The target is an RNA polymerase sigma-70 region 4 domain-containing protein from an unclassified Synechococcus, possibly just one domain of it.

Target sequence: MASLGEPAHACAEDEQLDWLKSVLHQLEGMTGMVLQAHLIEGQSLKDLAQAMNCSRSSLRRHLHEGLSTLREWARRDGLIHVQTR

Starting nanobody, numbered sequentially along the chain: QVQLVESGGGPVEAGGSLRLSCAASGRTSDIRLIAWFRQAPGKEREFLSVLLWDVGLTSIADSVKGRFTMSRDPAKITVYLQMNGLKPEDTAVYYCAASSGGGLEAARRPEAYDDWGQGTQVTVSS

Here is the predicted structure of the unmutated complex.
């Protein structure tokens, strides 16, 4: 059996995408929605702000908070411990 | 627009290792995805790996999983492809590509990428 310290190992592509989708469901409210649309679907913050009738600065705050959380969780779960940021 | 320059290719014996570098310049604040592809003679361009710039998450193609690893330098706009256990079948021109749009769902397709490097040749002898 591989150890827990096995390099969080480069997960197969599907595993990292599945991990990301899973953890995005754990983020509450608008933060989760912004991350899903931006990182998975590739929508710009400009287009999201227009579609959601809210300011780009509000969405940028949600994005920054969500990315910080994602980096922390990815490090905790061993997905990026050999990656920077 | 982003300029990409690959380096680190060359001849290597089977079983050996190489580390490729891709240095980005220009409008690098726009990068959302950066990826490695390769193209062997007479074949289509093959996806190898992608890094989601804002998170640092990487994804590796099944064909090279366990042998190739993608990473980036936190101090520079530079990404790396560490290639271990090289085989003659890995002989190809290796390309770095960057996209300012799109997300992980489109990342395996060459058409998702706006900017490409000129490529670096890797030749693995038996």
């Amino acid at each position: 059996m591989a150890s827990l310290g096995e390099p969080a190992h480069a997960c197969a592509e599907d595993e990292q995408l599945d991990w990301l989708k899973s953890v995005l469901h754990q983020l509450e409210g608008m933060t989760g929605m912004v991350l899903q649309a931006h990182l998975i679907e590739g929508q710009s913050l400009k287009d999201l702000a227009q579609a959601m009738n809210c300011s780009r600065s509000s969405l940028r705050r949600h994005l920054h908070e969500g990315l910080s959380t994602l980096r922390e969780w990815a490090r905790r779960d061993g997905l990026i411990h050999v990656q920077t940021r | 627009q982003v300029q990409l320059v690959e380096s680190g290719g060359g001849p290597v014996e089977a079983g050996g290792s190489l580390r490729l570098s891709c240095a980005a310049s220009g409008r690098t604040s726009d990068i959302r995805l950066i990826a490695w592809f390769r193209q062997a003679p007479g074949k289509e361009r093959e996806f190898l790996s992608v890094l989601l710039w804002d998170v640092g998450l990487t994804s590796i193609a099944d064909s090279v999983k366990g042998r190739f690893t993608m990473s980036r330098d936190p101090a520079k706009i530079t990404v790396y492809l560490q290639m271990n256990g090289l085989k003659p079948e890995d002989t190809a021109v290796y390309y770095c590509a960057a996209s300012s749009g799109g997300g992980l769902e489109a990342a395996r397709r060459p058409e998702a990428y706006d900017d490409w490097g000129q490529g670096t040749q890797v030749t693995v002898s038996s």

Every structure and outcome here is a computed prediction, and none has been confirmed by experiment.

The first variant combines D54E in the nanobody's CDR2 with L104M in CDR3, and its predicted affinity is higher than that of the starting design. Like the aspartate, Glu54 rests against target Leu67 and hydrogen-bonds through the backbone to target Arg71. Its extra methylene plausibly explains why it also reaches target Leu39 and forms a hydrogen bond with target His38. Met104 keeps the backbone hydrogen bond with target Leu39 but gives up leucine's contact with target Leu17, while binder Thr58 loses its backbone bond to target Gln16. Neither replacement can be credited alone. Both are carried into the baseline, the best design so far, from which each new variant is made and against which it is judged.

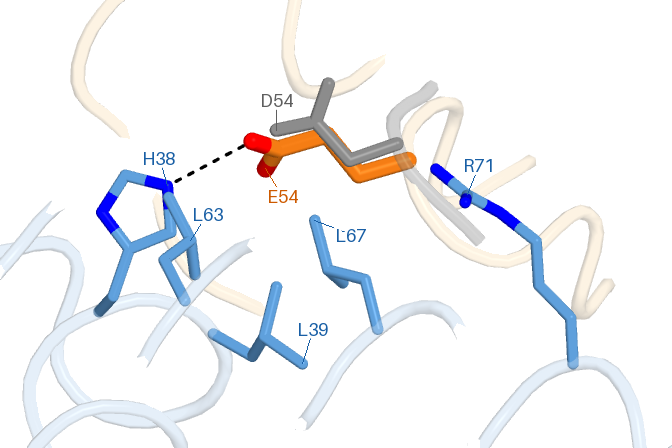
D54E beside target His38, Leu39, Leu63, Leu67 and Arg71, with the old side chain gray, the new one orange and target residues blue. Throughout, dashed lines are the polar contacts of just the one model drawn; some don't hold up in repeat predictions, and the text doesn't count them.

G101T, in CDR3, is predicted to stabilize the complex. The glycine has no persistent contact with the target, and the threonine only grazes target Gly42. Binder Arg32 even loses its hydrogen bonds to target His38 and its packing against target Gly42, so the contacts do not explain the gain. One possibility is that a branched residue stiffens the loop in a useful shape. Thr101 joins the baseline.

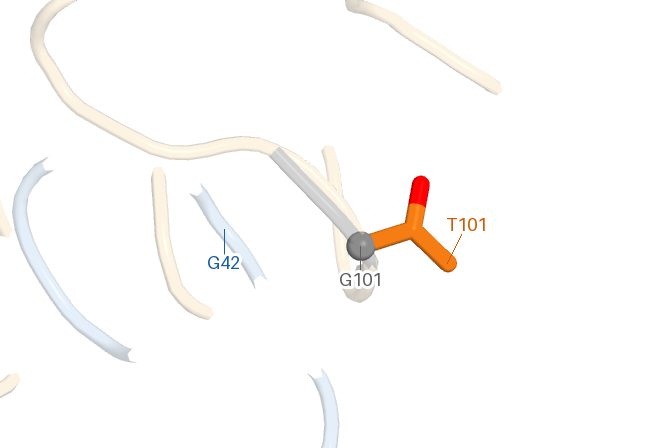
G101T near target Gly42.

With R32P in CDR1 and G56S in CDR2, predicted affinity is far lower. In the baseline, Arg32 lies against target His38 and hydrogen-bonds to the backbone of target Gly42. Proline, which is short and has no hydrogen to donate, makes no lasting contact. Ser56 sits more firmly against target Ile80 than the glycine does. Losing the arginine is the more evident cost, though the serine may contribute, and neither replacement is kept.

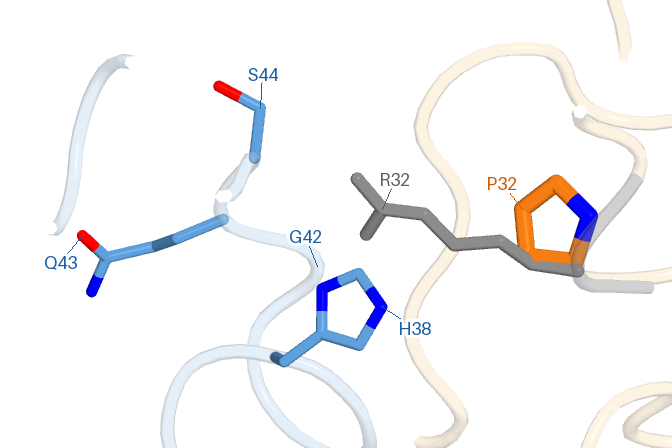
R32P with target His38, Gly42, Gln43 and Ser44.

E105R reverses a charge in CDR3 and leaves predicted affinity about the same. Both residues pack against target Ile40 and share a backbone hydrogen bond with it. The arginine adds packing and a salt bridge with target Glu41, but it also brings its positive charge near target Lys21. Elsewhere, target Asp14 loses its hydrogen bond with binder Ser59 and its salt bridge with binder Arg108. These gains and losses may cancel, and the baseline keeps Glu105.

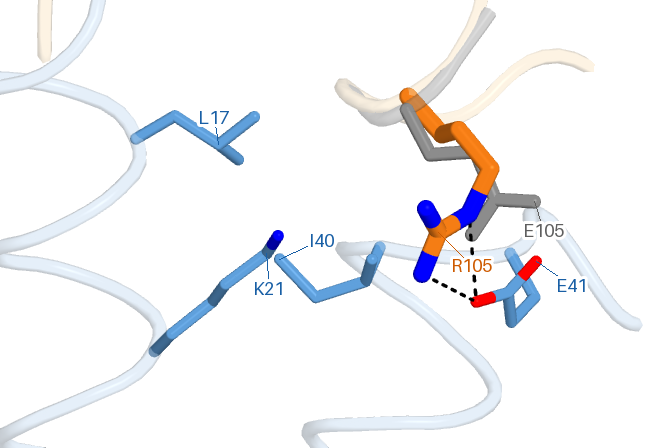
E105R among target Leu17, Lys21, Ile40 and Glu41.

Pairing S59T in CDR2 with T101N in CDR3 has little effect on the predicted stability of the complex. Ser59 hydrogen-bonds to target Asp14, whereas Thr59 merely brushes target Gln16, and neighboring binder Thr58 regains its backbone bond to that glutamine. Asn101 touches target Gly42 as lightly as the threonine does. Both positions seem able to accept another small polar side chain, and the baseline is unchanged.

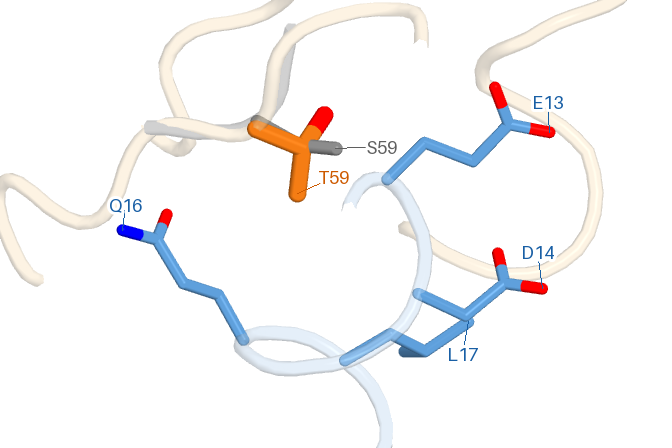
S59T near target Glu13, Asp14, Gln16 and Leu17.

R32K together with G103D is predicted to destabilize the complex severely. No reliable binding arrangement emerges, so only the old contacts offer clues. Lysine keeps the charge of Arg32 but lacks the flat guanidinium group that may suit target His38 and the Gly42 backbone. Gly103, in CDR3, lies close along the target stretch from Leu39 to Gly42, where an aspartate could be both crowded and repelled by Glu41. Either replacement could be responsible, and both are dropped.

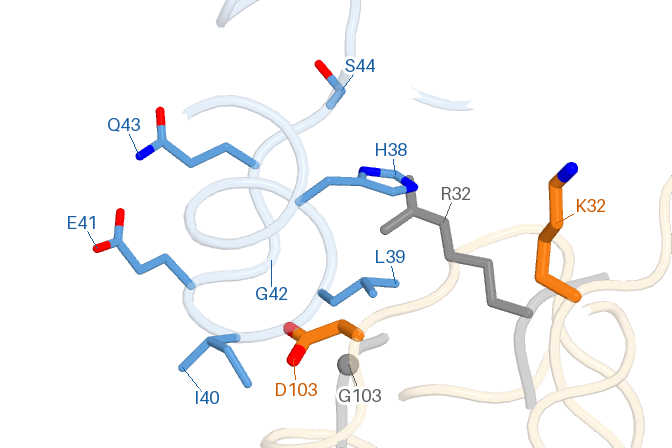
G103D and R32K with the target segment from His38 to Ser44.

Predicted affinity is essentially unchanged by V55I in CDR2 combined with E105K. The slightly larger Ile55 keeps valine's contact with target Leu70 and extends to target Arg71. Lys105 preserves the packing and backbone bond with target Ile40 and forms a salt bridge with target Glu41. As with arginine at this position, the new ion pair comes with no clear net benefit, and the baseline stays as it is.

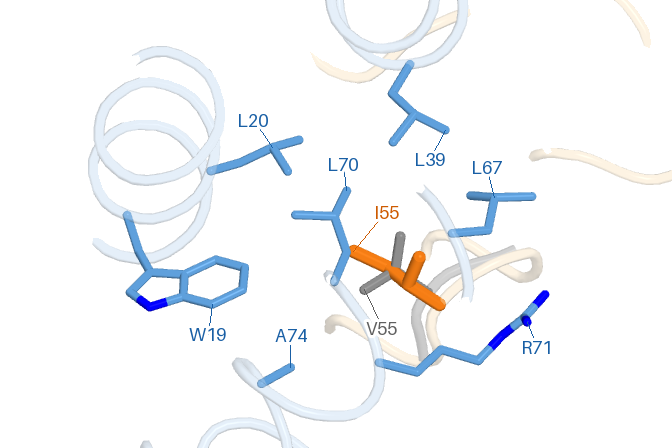
V55I among target Trp19, Leu20, Leu39, Leu67, Leu70, Arg71 and Ala74.

When V55I is paired with G103W, predicted affinity falls steeply. The nanobody can no longer be placed on the target with confidence. Because Ile55 is accommodated against target Leu70 in the previous variant, suspicion falls on the tryptophan. Its large ring system probably cannot fit where glycine skims the target from Leu39 to Gly42. Lightly touching the target need not mean that a residue has room to grow. The variant is set aside.

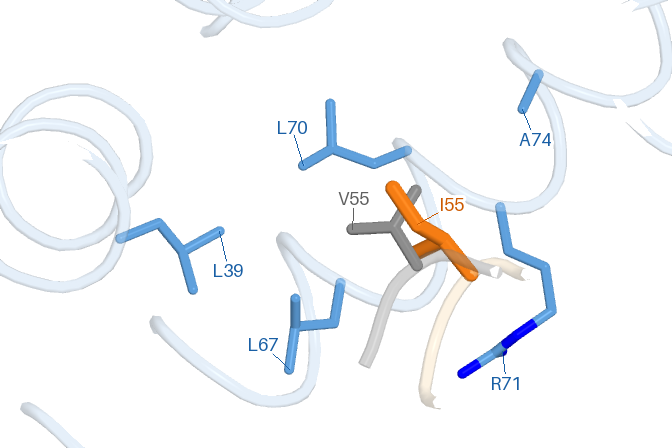
V55I with target Leu39, Leu67, Leu70, Arg71 and Ala74.

The combination of G56Y and T101Q is predicted to destabilize the complex strongly. Gly56 just grazes target Ile80, while the tyrosine lies against target Gln83, and Gln101 lacks threonine's light contact with target Gly42. The nanobody shifts on the target: binder Arg32 trades its hydrogen bond to the Gly42 backbone for bonds to target His38, and binder Leu57 leaves target Gln16. The bulky ring may force this movement, although the glutamine cannot be excluded. Neither is retained.

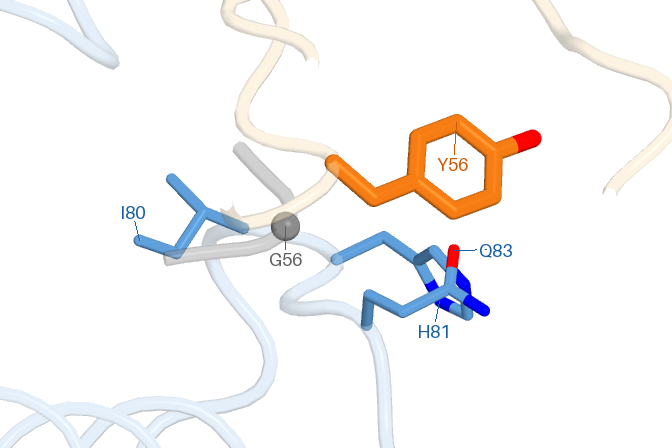
G56Y beside target Ile80, His81 and Gln83.

G102Q and G103R, replacing adjacent glycines in CDR3, give a much lower predicted affinity. The modelled complex is too uncertain for new contacts to be read. In the baseline, Gly102 brushes target Gly42 and Gly103 follows the target from Leu39 to Gly42. Long side chains may obstruct this close approach or disfavor a backbone shape that glycine adopts easily, even though arginine could in principle pair with target Glu41. Both glycines stay.

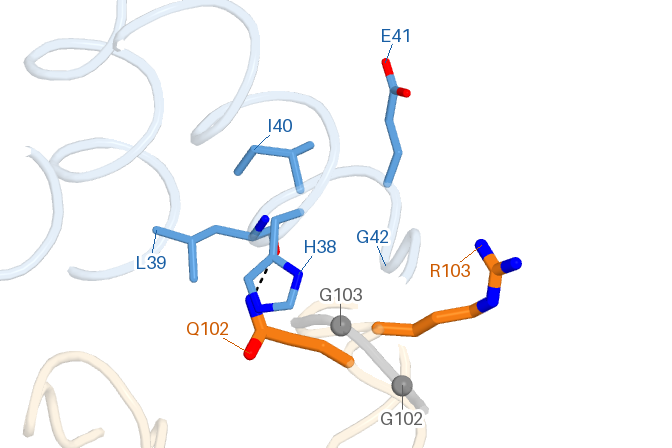
G102Q and G103R along the target segment from His38 to Gly42.

A variant carrying R32H in CDR1 and R108K in CDR3 is predicted to destabilize the complex greatly. It settles into no dependable position. Histidine is shorter than arginine and mostly uncharged, so it may be unable to span target His38 and the Gly42 backbone. Lysine could in principle maintain the salt bridge that Arg108 makes with target Asp14. That makes position 32 the likelier cause, without proving it, and the baseline keeps both arginines.

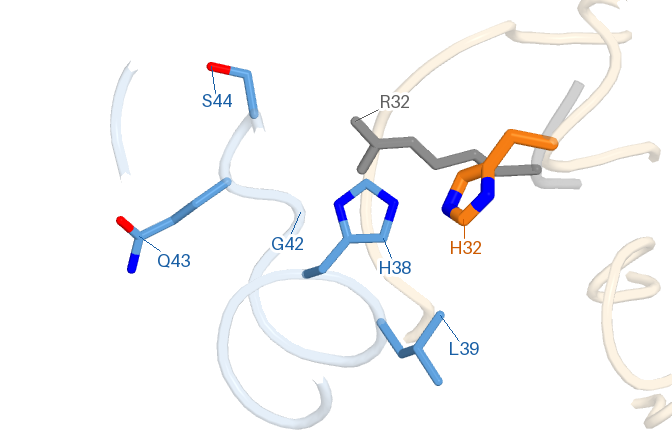
R32H with target His38, Leu39, Gly42, Gln43 and Ser44.

L57S, a single replacement in CDR2, sharply lowers predicted affinity. Leu57 nestles among target Gln16, Trp19, Leu20 and Leu79, a largely hydrophobic patch, whereas the serine variant yields no trustworthy docked structure. A small hydroxyl-bearing side chain would leave that patch poorly covered and offer a polar group to nonpolar surroundings. Since nothing else changes, this is direct evidence that position 57 matters. Serine is not adopted.

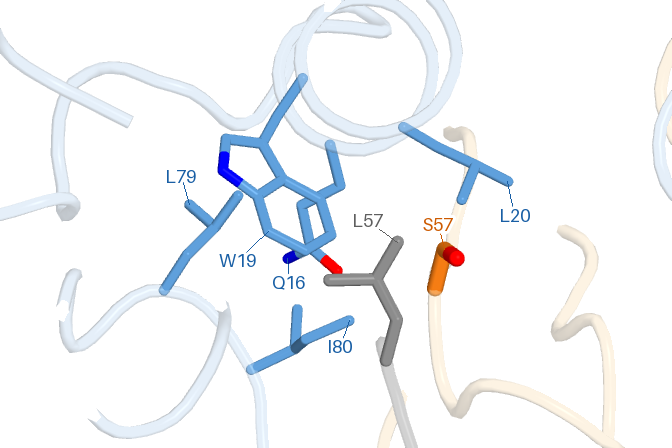
L57S among target Gln16, Trp19, Leu20, Leu79 and Ile80.

Combining S59Y with G103A is predicted to destabilize the complex by a wide margin. How this variant would sit on the target is unresolved. Tyrosine puts a large ring where serine hydrogen-bonds to target Asp14. Alanine adds only a methyl group, but even that may be too much so close to the target stretch from Leu39 to Gly42. The two effects cannot be separated, and neither replacement goes forward.

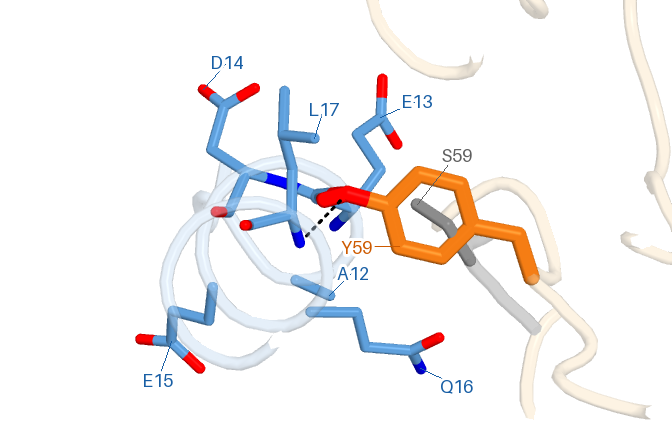
S59Y beside the target segment from Ala12 to Leu17.

For V55I with S59H, predicted affinity is lower. His59 lies against target Leu17 in place of serine's hydrogen bond to target Asp14, and the nanobody shifts. Ile55 now only skims target Leu20, Leu67, Leu70, Arg71 and Ile80, where valine sits firmly on Leu70, and binder Leu57 loses target Leu79. A backbone bond from binder Thr58 to target Gln16 and a contact from binder Ile60 to target Glu13 appear, apparently without compensating. Given that Ile55 is tolerated alongside Lys105, the histidine may be what unseats CDR2. The baseline stands.

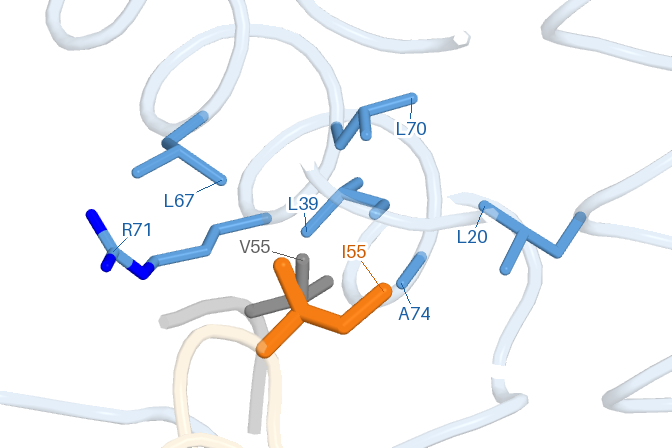
V55I near target Leu20, Leu39, Leu67, Leu70, Arg71 and Ala74.

E54W with M104L is predicted to destabilize the complex substantially. Trp54 retains the contact with target Leu67 and the backbone bond to target Arg71, but loses glutamate's hydrogen bond to target His38. Leu104, the starting residue restored, keeps methionine's backbone bonds with target Leu39 and Ile40 and packs against target Leu17 and Ile40. Binder Thr58 also regains its bond to target Gln16. With leucine apparently well seated, the likelier cost is exchanging a flexible acid for a bulky ring at position 54, though this is not tested alone. Both replacements are discarded.

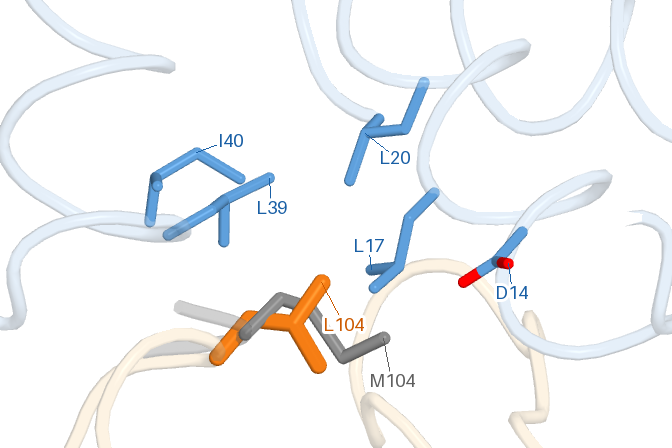
M104L among target Asp14, Leu17, Leu20, Leu39 and Ile40.

Predicted affinity drops a long way with R32V and L57F. No convincing complex is obtained. Valine can supply neither the reach of Arg32 toward target His38 nor its hydrogen bond to the target Gly42 backbone. Phenylalanine is hydrophobic like Leu57, but its rigid ring may fit poorly among target Gln16, Trp19, Leu20 and Leu79. Every other variant lacking Arg32 also fares badly, so this pair says little about phenylalanine itself. Neither replacement is kept.

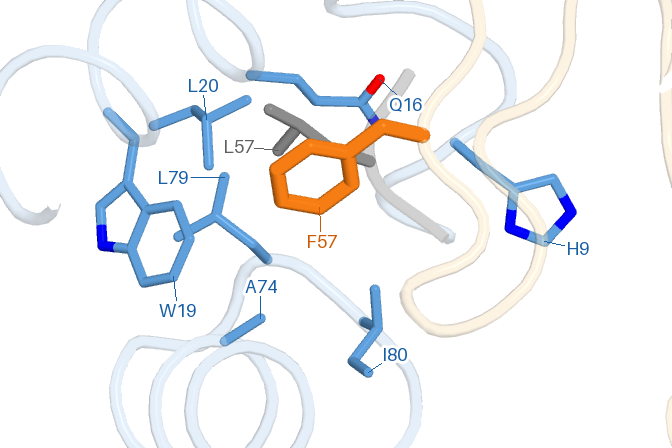
L57F with target His9, Gln16, Trp19, Leu20, Ala74, Leu79 and Ile80.

On its own, V55G is predicted to destabilize the complex heavily. Removing the valine side chain removes its packing against target Leu70, and the nanobody moves. Gly55 takes over the backbone bond to target Arg71 from binder Glu54, which slides from target Leu67 to Leu63. Binder Arg32 switches its hydrogen bonding from target Gly42 to His38. A branched hydrophobic side chain at position 55 thus appears to hold CDR2 in register, and valine remains.

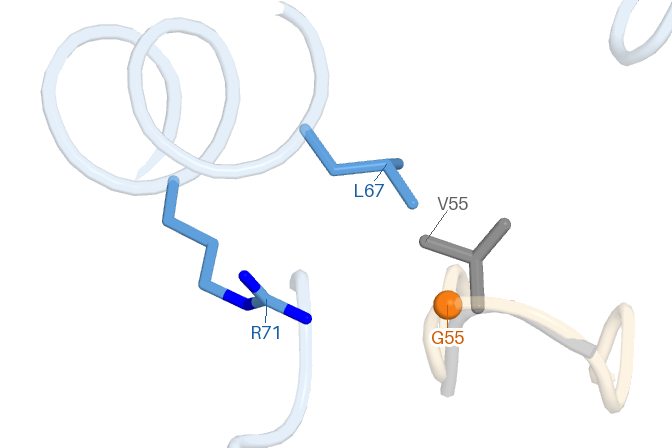
V55G with target Leu67 and Arg71, the old binder laid onto the new pose.

L57I together with E105R gives a higher predicted affinity. Ile57 keeps leucine's contacts with target Gln16, Trp19 and Leu20, though not with Leu79. Arg105 retains the packing and backbone bond with target Ile40 and adds packing and a salt bridge with target Glu41. Elsewhere, binder Glu54 now rests against target His38, and binder Thr58 recovers its backbone bond to target Gln16. Because E105R alone makes little difference to the same baseline, the isoleucine appears to tip the balance, either by itself or in cooperation with the arginine. Its branching near the backbone may seat CDR2 better. Both replacements enter the baseline.

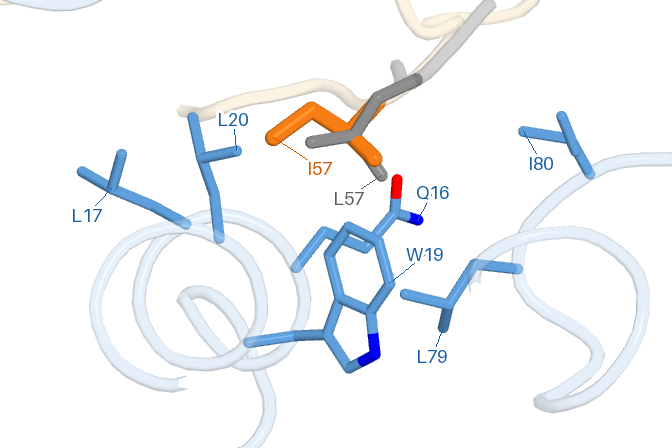
L57I among target Gln16, Leu17, Trp19, Leu20, Leu79 and Ile80.

G103A with R105N is predicted to destabilize the complex markedly. Ala103 presses on target Glu41, where glycine passes lightly along the target from His38 to Gly42. Asn105 still packs against and hydrogen-bonds with target Ile40, but loses arginine's salt bridge with target Glu41. Between them, binder Met104 loses its backbone bond to target Ile40, which suggests that the methyl group may lift the loop away. New contacts appear from binder Lys65 to target Glu15 and from binder Pro74 to target Gln83, seemingly to little avail. Neither replacement is isolated here, and neither is kept.

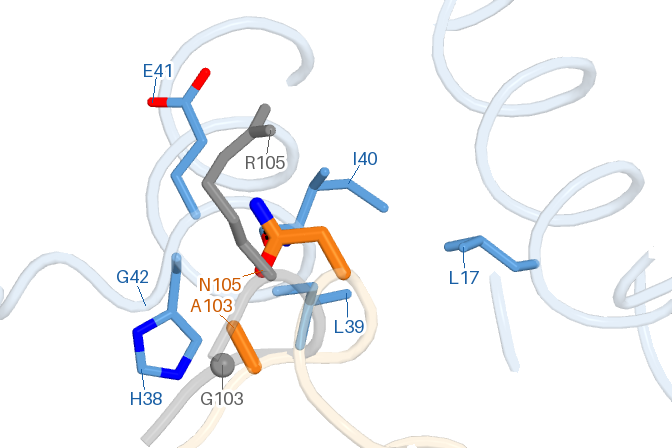
R105N and G103A with target Leu17 and the segment from His38 to Gly42.

The best design overall carries D54E, L57I, G101T, L104M and E105R. Its predicted affinity is far higher than that of the starting nanobody, and its interface is modelled with confidence.

Final sequence: QVQLVESGGGPVEAGGSLRLSCAASGRTSDIRLIAWFRQAPGKEREFLSVLLWEVGITSIADSVKGRFTMSRDPAKITVYLQMNGLKPEDTAVYYCAASSTGGMRAARRPEAYDDWGQGTQVTVSS

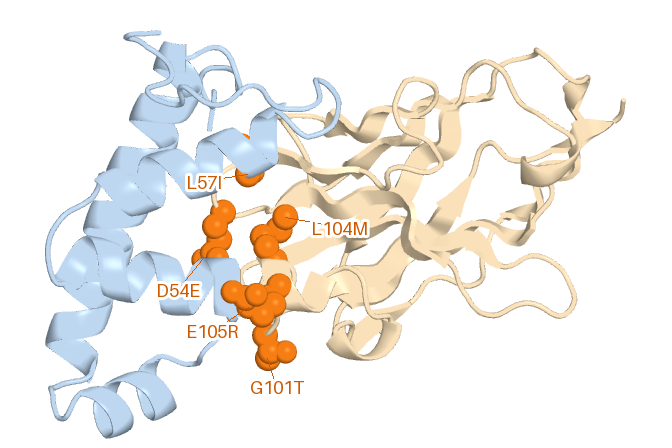
The whole final complex, with the target pale blue, the binder pale orange and side chains that differ from the start as orange spheres.

Against this target, the predictions favor a CDR2 that covers the hydrophobic faces of the helices with medium-sized aliphatic side chains. Binder Leu52 meets target Leu39, Val55 meets target Leu39 and Leu70, and Ile57 meets target Gln16, Trp19 and Leu20, supported by the backbone bond from binder Thr58 to Gln16. Cutting back to glycine at 55 or serine at 57 is strongly disfavored. Around target His38, the favored arrangement is arginine at binder position 32 and glutamate at 54, the latter also engaging target Leu67 and Arg71.

In CDR3, the predictions favor close backbone pairing with target Leu39 and Ile40, with binder Met104 packed against target Leu17 and Ile40. Binder position 105 accepts long side chains of either charge, and arginine there pairs with target Glu41. Threonine is preferred to glycine at binder position 101. Replacing binder Gly103 or Arg32 is best avoided, as are aromatic rings at binder positions 54, 56 and 59: all such variants have lower predicted affinity, although each also carries a second replacement.